# Side-chain replacements in a minibinder against a DUF3052 protein

The site examined on this DUF3052 domain-containing protein from Myxococcota posed a mixed chemical problem: charged side chains lay alongside nonpolar groups and polar backbone. A binder covering such a surface must compensate for the water it displaces from polar groups while fitting closely against the rest.

Target sequence: MSALAKKLRWKSGQKALVVKKPKDVVLEPPEGAKLSNRGKGPFDMVLGFAQDTAAVAEIFPRLRDACAEDGALWIAYPKKSSGIVTDISRDEGWGGLTKQGWAAVTQIALDGTWSALRFRHAPELIRERKKRGW

Starting 66-residue minibinder: MIKELIEELKDSSFLVASKGDFFIFEDEDGNFIVVNRKKGYAKYFNPKSVKERIRIFKEVKKKIKQ

A model of the two together, with the target as the first chain:
């Protein structure tokens, strides 16, 4: 099982939805796992690639609706070092998700170009972060 | 060695705040790791409530200004 599959919380035998994946990004499924680029779900892991906030808004409803209740939902975005022009960073561009009660809870690097954030529906965590100022 | 810890935490948890040489990471269980890059230490906190987490963040904020 690859180190990347472990970081993505994508286990053996689990179904994953991956949308808008760049051709040069390599994702090898764990043993017995299924990788799809479409379908209603539920999927144990969902991952969407987004270069900007418009792309985030486009893909998030698909990911949300396809993700199992206890599944892992990831959105990949370009690293600052990638040279890709974007209005997303780790800290910027996610207001559409936070307004819907989805909090970023994990960051990983996928490769030299892409990072990913894992989001969980946790409105209580969003309220807490507002109260503490961070 | 502390720089390596920061990079590991950036690849496994969530950086909720940074200011100067201080980095605060949060895990999904509500624990915090406060890292001082310059002095080379990390402190772990396992708060049991939202109120305790807010109190800790206020205390860390004061120390960063000192």
């Amino acid at each position: 099982m690859s180190a990347l599959a472990k970081k993505l919380r994508w286990k053996s035998g689990q179904k994953a939805l991956v949308v808008k994946k760049p051709k040069d990004v390599v994702l090898e499924p764990p043993e017995g796992a299924k990788l799809s680029n479409r379908g209603k779900g539920p999927f144990d892991m969902v991952l969407g690639f987004a270069q900007d906030t418009a792309a985030v808004a486009e893909i998030f409803p698909r990911l949300r609706d396809a993700c199992a209740e206890d599944g892992a939902l990831w959105i990949a975005y370009p690293k600052k070092s990638s040279g890709i022009v974007t209005d997303i960073s780790r800290d910027e561009g996610w207001g559409g998700l936070t307004k819907q009660g989805w909090a970023a809870v994990t960051q990983i690097a996928l490769d030299g170009t892409w990072s990913a954030l894992r989001f969980r529906h946790a409105p209580e965590l969003i309220r807490e972060r507002k109260k503490r100022g961070w | 060695m502390i720089k390596e810890l920061i990079e590991e935490l950036k690849d496994s948890s969530f950086l909720v705040a940074s200011k100067g040489d201080f980095f605060i990471f949060e895990d999904e269980d509500g624990n915090f790791i406060v890292v001082n890059r310059k002095k080379g230490y990390a402190k772990y906190f396992n708060p049991k409530s939202v109120k305790e987490r807010i109190r800790i963040f206020k205390e860390v904020k004061k120390k960063i200004k000192q």

All structures, and all judgments of whether binding rose or fell, were computed rather than measured. Each design introduced replacements into the best binder so far, termed the reference, and was compared with it.

## 1. E28A

The predicted affinity conferred by E28A trailed that of the reference by a wide margin. Glu28, in a binder loop, had formed salt bridges with target Arg9 and Arg118. Alanine removed the carboxylate, which probably explains why no reliable complex emerged.

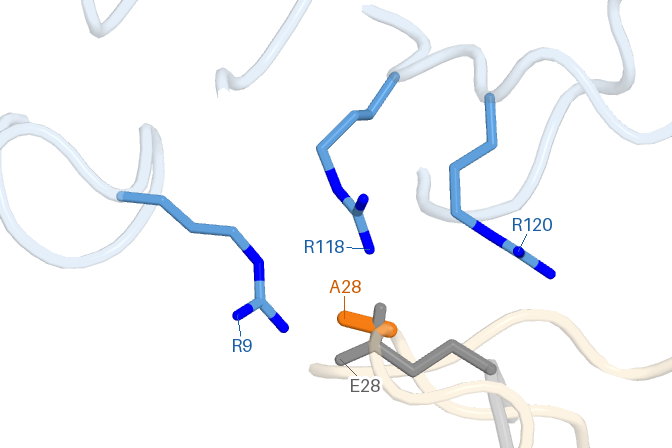
E28A with target Arg9, Arg118 and Arg120; close-ups show the old side chain in gray, the new in orange and target residues in blue. Dashes in these pictures mark polar contacts in a single prediction; the text counts only contacts that most of the models share.

## 2. R53Y

Incorporating R53Y was predicted to reduce affinity sharply. Arg53, in binder helix 2, had lain against target Glu128 and formed a salt bridge with it, despite the like charge of target Arg132 nearby. With tyrosine the binding mode became uncertain, suggesting that the attraction had outweighed the repulsion.

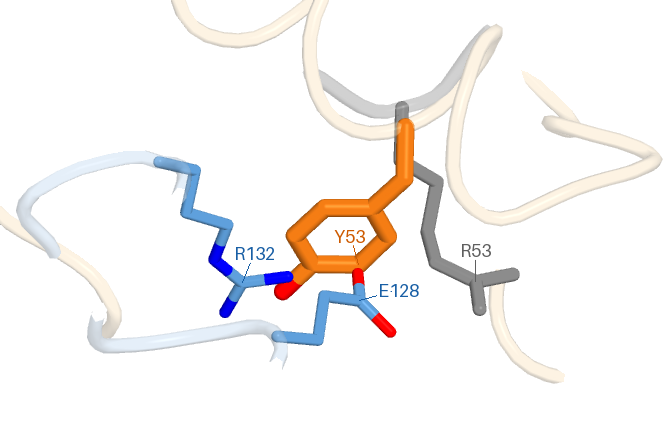
R53Y superimposed on the reference pose, with target Glu128 and Arg132.

## 3. S12D and E28L

S12D with E28L amounted to a loss for modelled binding. Binder Ser12, in a loop, had only grazed target Thr106 and Gln107, whereas leucine at position 28 removed the partner of target Arg9 and Arg118. The binder could not be placed with confidence. The lost charge was a plausible cause, although the replacements were not separated.

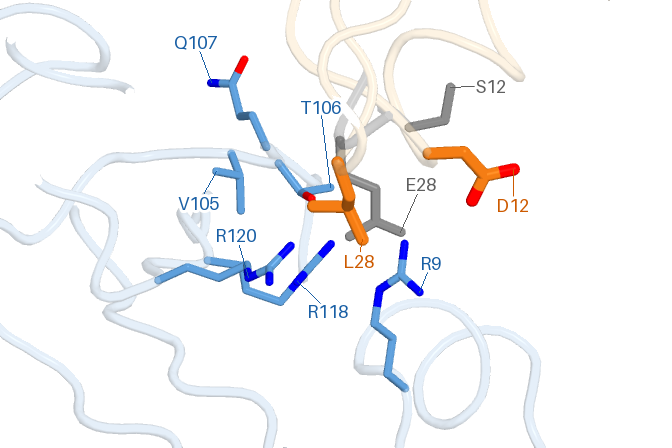
E28L and S12D with target Arg9, Thr106, Gln107 and Arg118.

## 4. F14S, L15Q and E28Y

The computed affinity with F14S, L15Q and E28Y fell far below that of the reference. In binder strand 1, Phe14 had rested against target Arg90, Ala104, Val105 and Arg129, and binder Leu15 had made a backbone hydrogen bond to target Arg90. No dependable arrangement was found, perhaps because nonpolar bulk and the acid at position 28 were removed together.

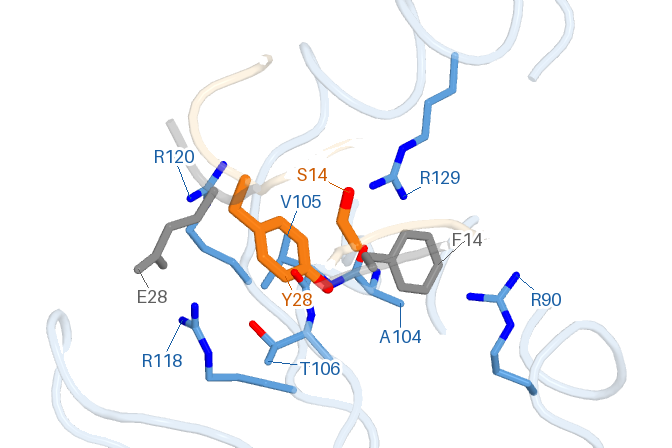
E28Y and F14S superimposed on the reference pose, with target Arg90, Ala104, Val105, Arg118 and Arg129.

## 5. K10Y and F14Y

Incorporating K10Y and F14Y raised predicted affinity, and this design became the reference. In binder helix 1, Lys10 had scarcely reached target Gln107; tyrosine packed against that residue and made a backbone hydrogen bond to it. Binder Tyr14 retained the contacts with target Ala104, Val105 and Arg129, though not Arg90 in this model.

Nearby, binder Asp11 gained packing against target Lys7 and Ile108, and binder Ser13 gained a backbone hydrogen bond to target Gln107. A closer fit along this target strand may explain the gain, but neither tyrosine was tested alone.

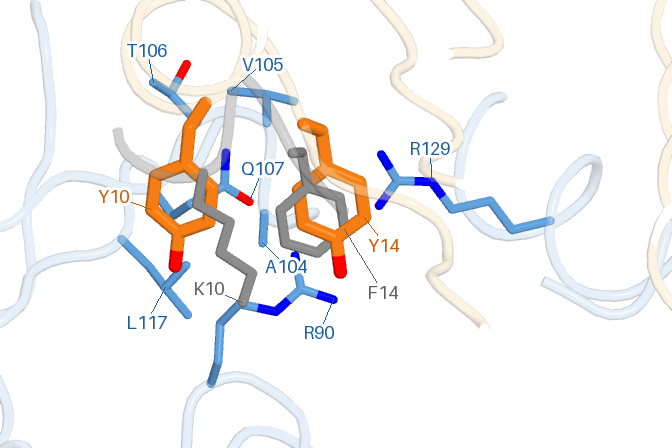
F14Y and K10Y with target Arg90, Ala104, Val105, Gln107 and Arg129.

## 6. L15I, V16I and F32T

L15I, V16I and F32T represented a large loss for predicted binding. Binder Leu15 had packed against target Arg90, with backbone hydrogen bonds to it and target Gln107. Binder Val16 had contacted target Trp134, and binder Phe32, in strand 3, target Arg132. The new complex was poorly defined; altered branching in strand 1 or removal of the aromatic ring could have spoiled the fit.

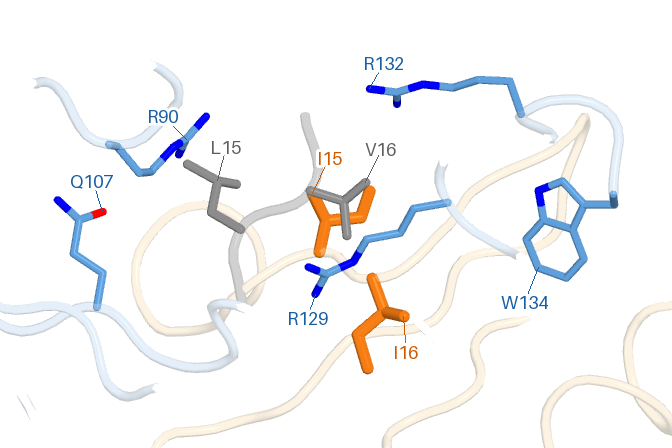
L15I and V16I with target Arg90, Gln107, Arg132 and Trp134.

## 7. Y10A and E28R

The affinity expected from Y10A and E28R lagged far behind that of the reference. Alanine removed the ring lying against target Gln107, while arginine reversed a charge that now paired with target Arg9, Arg118 and Arg120. Repulsion and lost packing were both plausible, but no trustworthy structure was available to distinguish them.

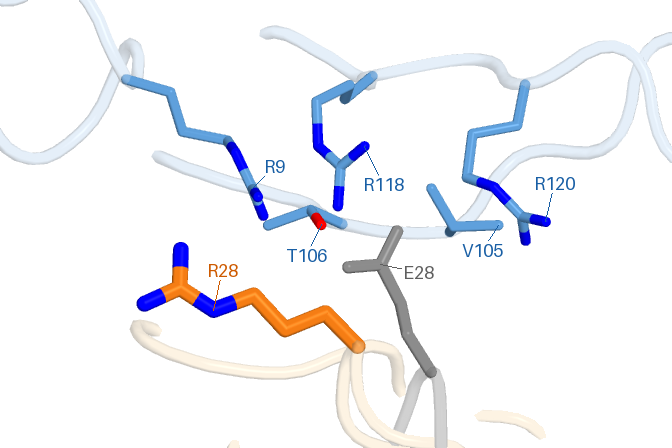
E28R with target Arg9, Arg118 and Arg120.

## 8. Y14R

Introducing Y14R greatly reduced computed affinity. Binder Tyr14 had covered target Ala104, Val105 and Arg129, and arginine left the binder's placement unresolved. A flexible cation probably suited this nonpolar patch and its basic border much less well than a neutral ring.

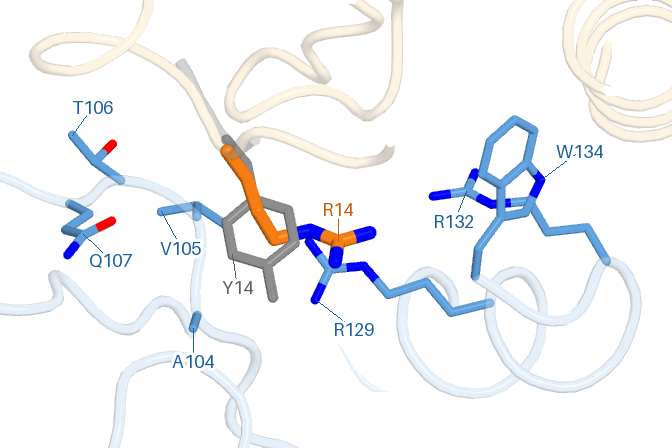
Y14R with target Ala104, Val105, Arg129 and Arg132.

## 9. E28D

E28D was a gain for modelled binding and was carried forward. Like glutamate, aspartate formed salt bridges with target Arg9, Arg118 and Arg120, so the contacts did not explain the improvement. Being one methylene shorter, it may have sacrificed less flexibility on binding.

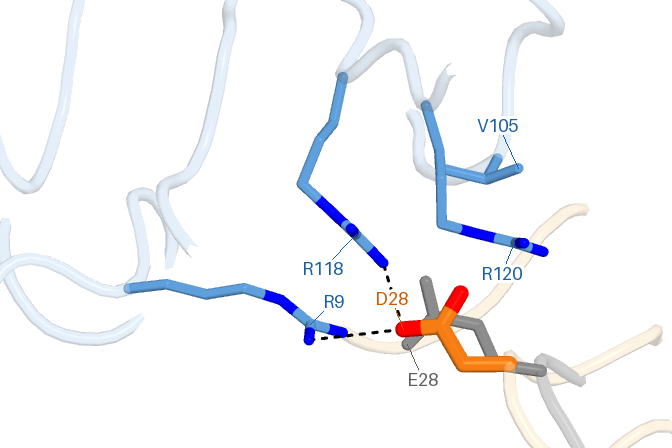
E28D with target Arg9, Arg118 and Arg120.

## 10. S13A, V16A and A17G

The predicted affinity conferred by S13A, V16A and A17G trailed that of the reference. Binder Ala13 still hydrogen-bonded through its backbone to target Gln107. Binder Val16 and Ala17 had both packed against target Trp134, but their smaller successors merely brushed target Arg132 and Trp134, respectively.

Neighboring contacts also shifted: binder Tyr10 lost its hydrogen bond to target Gln107, for example, while binder Ser12 gained one. Reduced packing may have contributed, but no single replacement could be blamed.

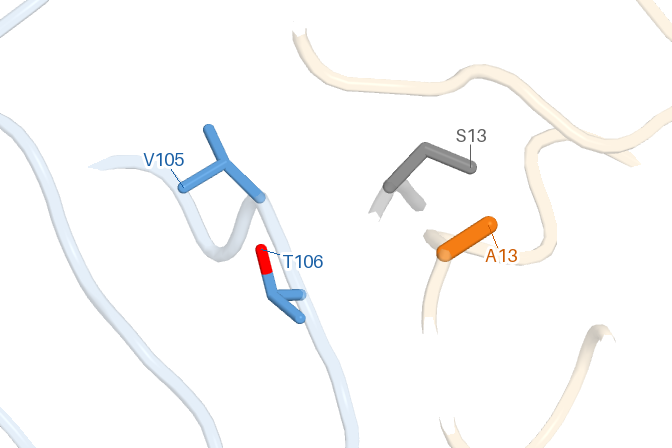
S13A with target Val105 and Thr106.

## 11. Y10F, Y14M and I54E

Incorporating Y10F, Y14M and I54E was predicted to weaken binding severely. The binder lost the hydroxyl of its Tyr10, beside target Gln107, and the ring of its Tyr14, against target Arg90, Ala104, Val105 and Arg129. In helix 2, an acid replaced the isoleucine contacting target Glu128, Lys131 and Arg132. No convincing complex resulted, possibly reflecting poorer packing or repulsion from target Glu128.

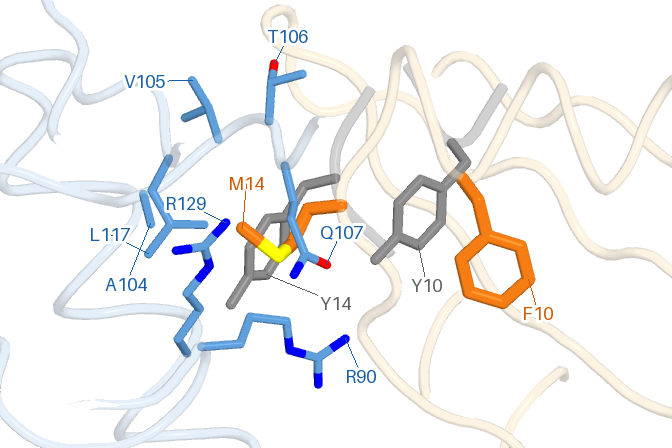
Y14M and Y10F with target Arg90, Ala104, Val105, Gln107 and Arg129.

## 12. D11N, A17G and S18K

D11N, A17G and S18K together were a gain for predicted binding and defined the new reference. Binder Asn11 kept the packing against target Lys7 and Ile108 and added hydrogen bonds to that lysine and the backbone of target Ala109. Binder Gly17 and Lys18 only skimmed target Trp134, against which binder Val16 no longer packed. Elsewhere, binder Tyr14 and Leu15 gained packing against target Thr106 and Arg90, respectively.

An amide both donates and accepts hydrogen bonds, which may have suited position 11, although its contribution was not isolated.

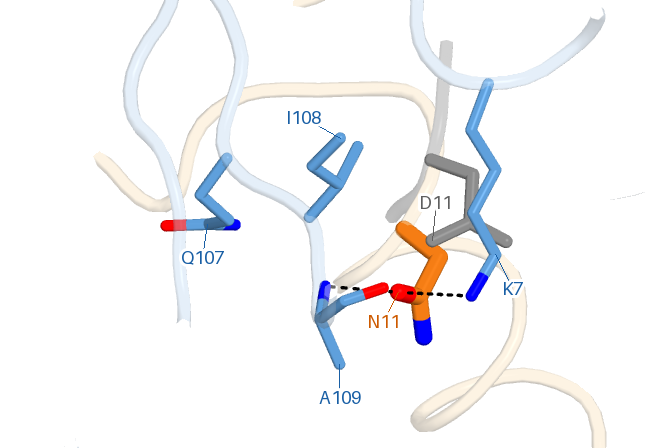
D11N with target Lys7, Gln107, Ile108 and Ala109.

## 13. N11L and K18P

The computed affinity with N11L and K18P fell far short of that of the reference. Leucine could not reproduce the amide's hydrogen bonds to target Lys7 and Ala109. Binder Lys18 had made little target contact, but proline lacks a backbone NH and may have distorted strand 1. Either effect could explain the absence of a well-defined complex.

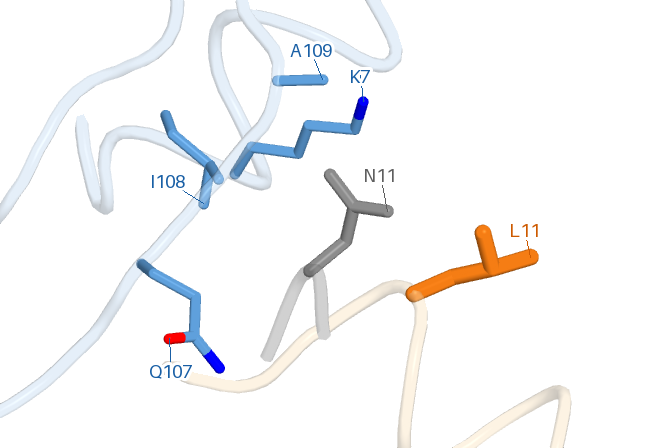
N11L superimposed on the reference pose, with target Lys7, Gln107, Ile108 and Ala109.

## 14. Y10K, V16A and I56V

Introducing Y10K, V16A and I56V sharply lowered expected affinity. Lysine hardly touched target Gln107, where tyrosine had packed. Binder position 16 made only marginal contact before and after, and position 56 had no consistent target partner. Binder Asn11 also lost its hold on target Lys7, and binder Ser12 its backbone hydrogen bond to target Arg9. These changes suggested loosening around position 10, although effects on the binder's own fold remained possible.

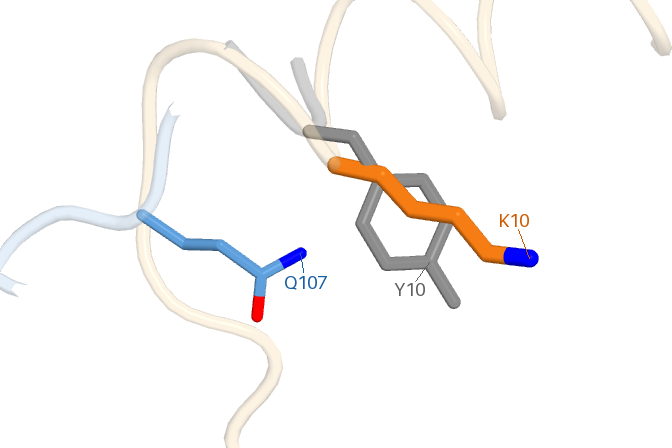
Y10K with target Gln107.

## 15. S13A

S13A alone was a loss for modelled binding. In this binder loop, alanine preserved the backbone-to-backbone hydrogen bond with target Gln107, but further backbone hydrogen bonding with that residue disappeared. The serine hydroxyl may have supported the local geometry, an effect that could also have contributed in design 10.

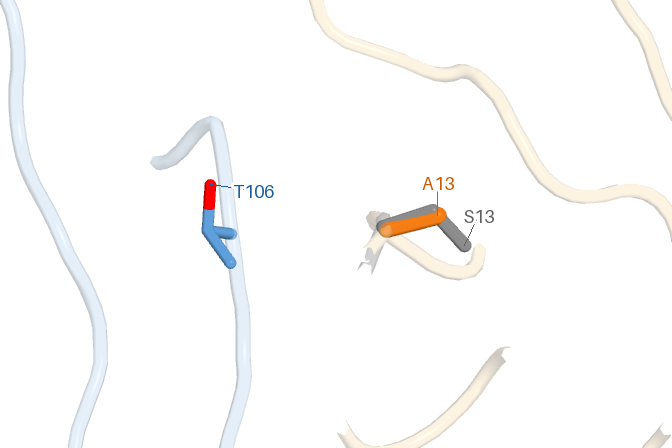
S13A with target Thr106.

## 16. Y10L and R53H

The predicted affinity conferred by Y10L and R53H was far below that of the reference. Leucine replaced the ring against target Gln107, and histidine, shorter than arginine and mostly neutral, was unlikely to maintain the salt bridge to target Glu128. The bound arrangement was uncertain, and either replacement could have been responsible.

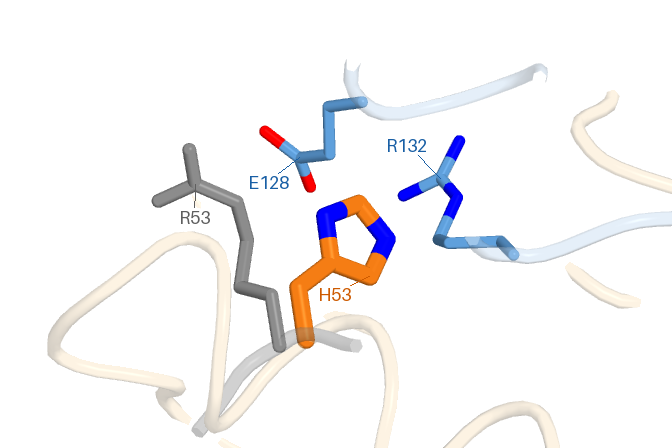
R53H superimposed on the reference pose, with target Glu128 and Arg132.

## 17. R53E

Incorporating R53E was predicted to reduce affinity greatly. Glutamate might in principle have paired with target Arg132, but it exchanged the salt bridge to target Glu128 for a like charge, and no reliable complex was obtained. Together with design 2, this implied that pairing with the target's acid was the main role of binder Arg53.

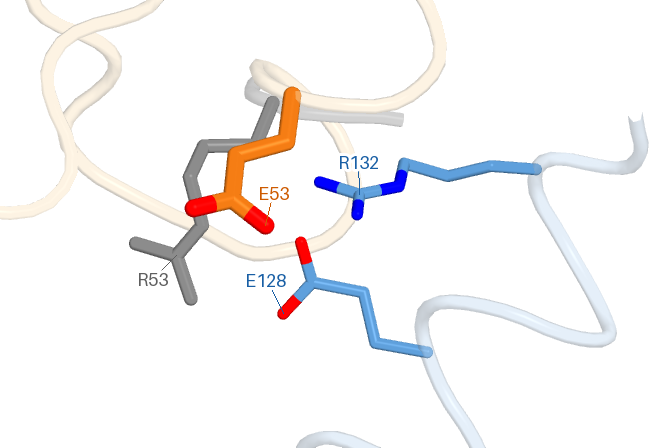
R53E superimposed on the reference pose, with target Glu128 and Arg132.

## The resulting binder and the target's preferences

Design 12 was the best overall, with far better predicted binding than the starting minibinder and a confidently modelled interface. It carried K10Y, D11N, F14Y, A17G, S18K and E28D.

Final sequence: MIKELIEELYNSSYLVGKKGDFFIFEDDDGNFIVVNRKKGYAKYFNPKSVKERIRIFKEVKKKIKQ

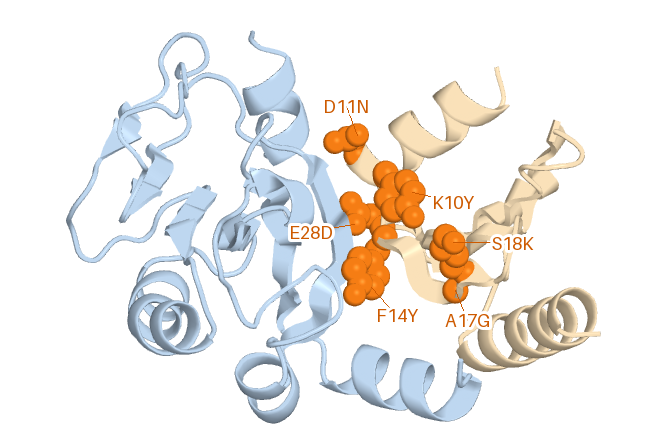
The final complex, with the target in pale blue, the binder in pale orange and side chains differing from the start as orange spheres.

The predictions favored charges matched to their local partners: an acid at binder position 28, preferably aspartate, facing target Arg9 and Arg118, and arginine at binder position 53 facing target Glu128. Along the target strand from Ala104 to Ala109, they favored an aromatic ring at binder position 14 and serine at 13. Tyrosine at 10 and 14 and asparagine at 11 were also preferred, although each entered alongside other replacements.

The modelled interface further included salt bridges from binder Glu26 to target Arg129 and Arg132, and packing by binder Ile24, Phe32, Ile54, Phe57 and Ile64 against the target segment from Glu128 to Trp134. None of these binder positions was varied alone, so their requirements remained less certain.

The predictions disfavored designs that removed or reversed the charge at binder position 28 or 53, placed arginine at 14 or reduced Ser13 to alanine. On the weaker evidence of combined replacements, they also argued against losing the ring at 10 or 32 and against leucine at 11, proline at 18 or an acid at 54.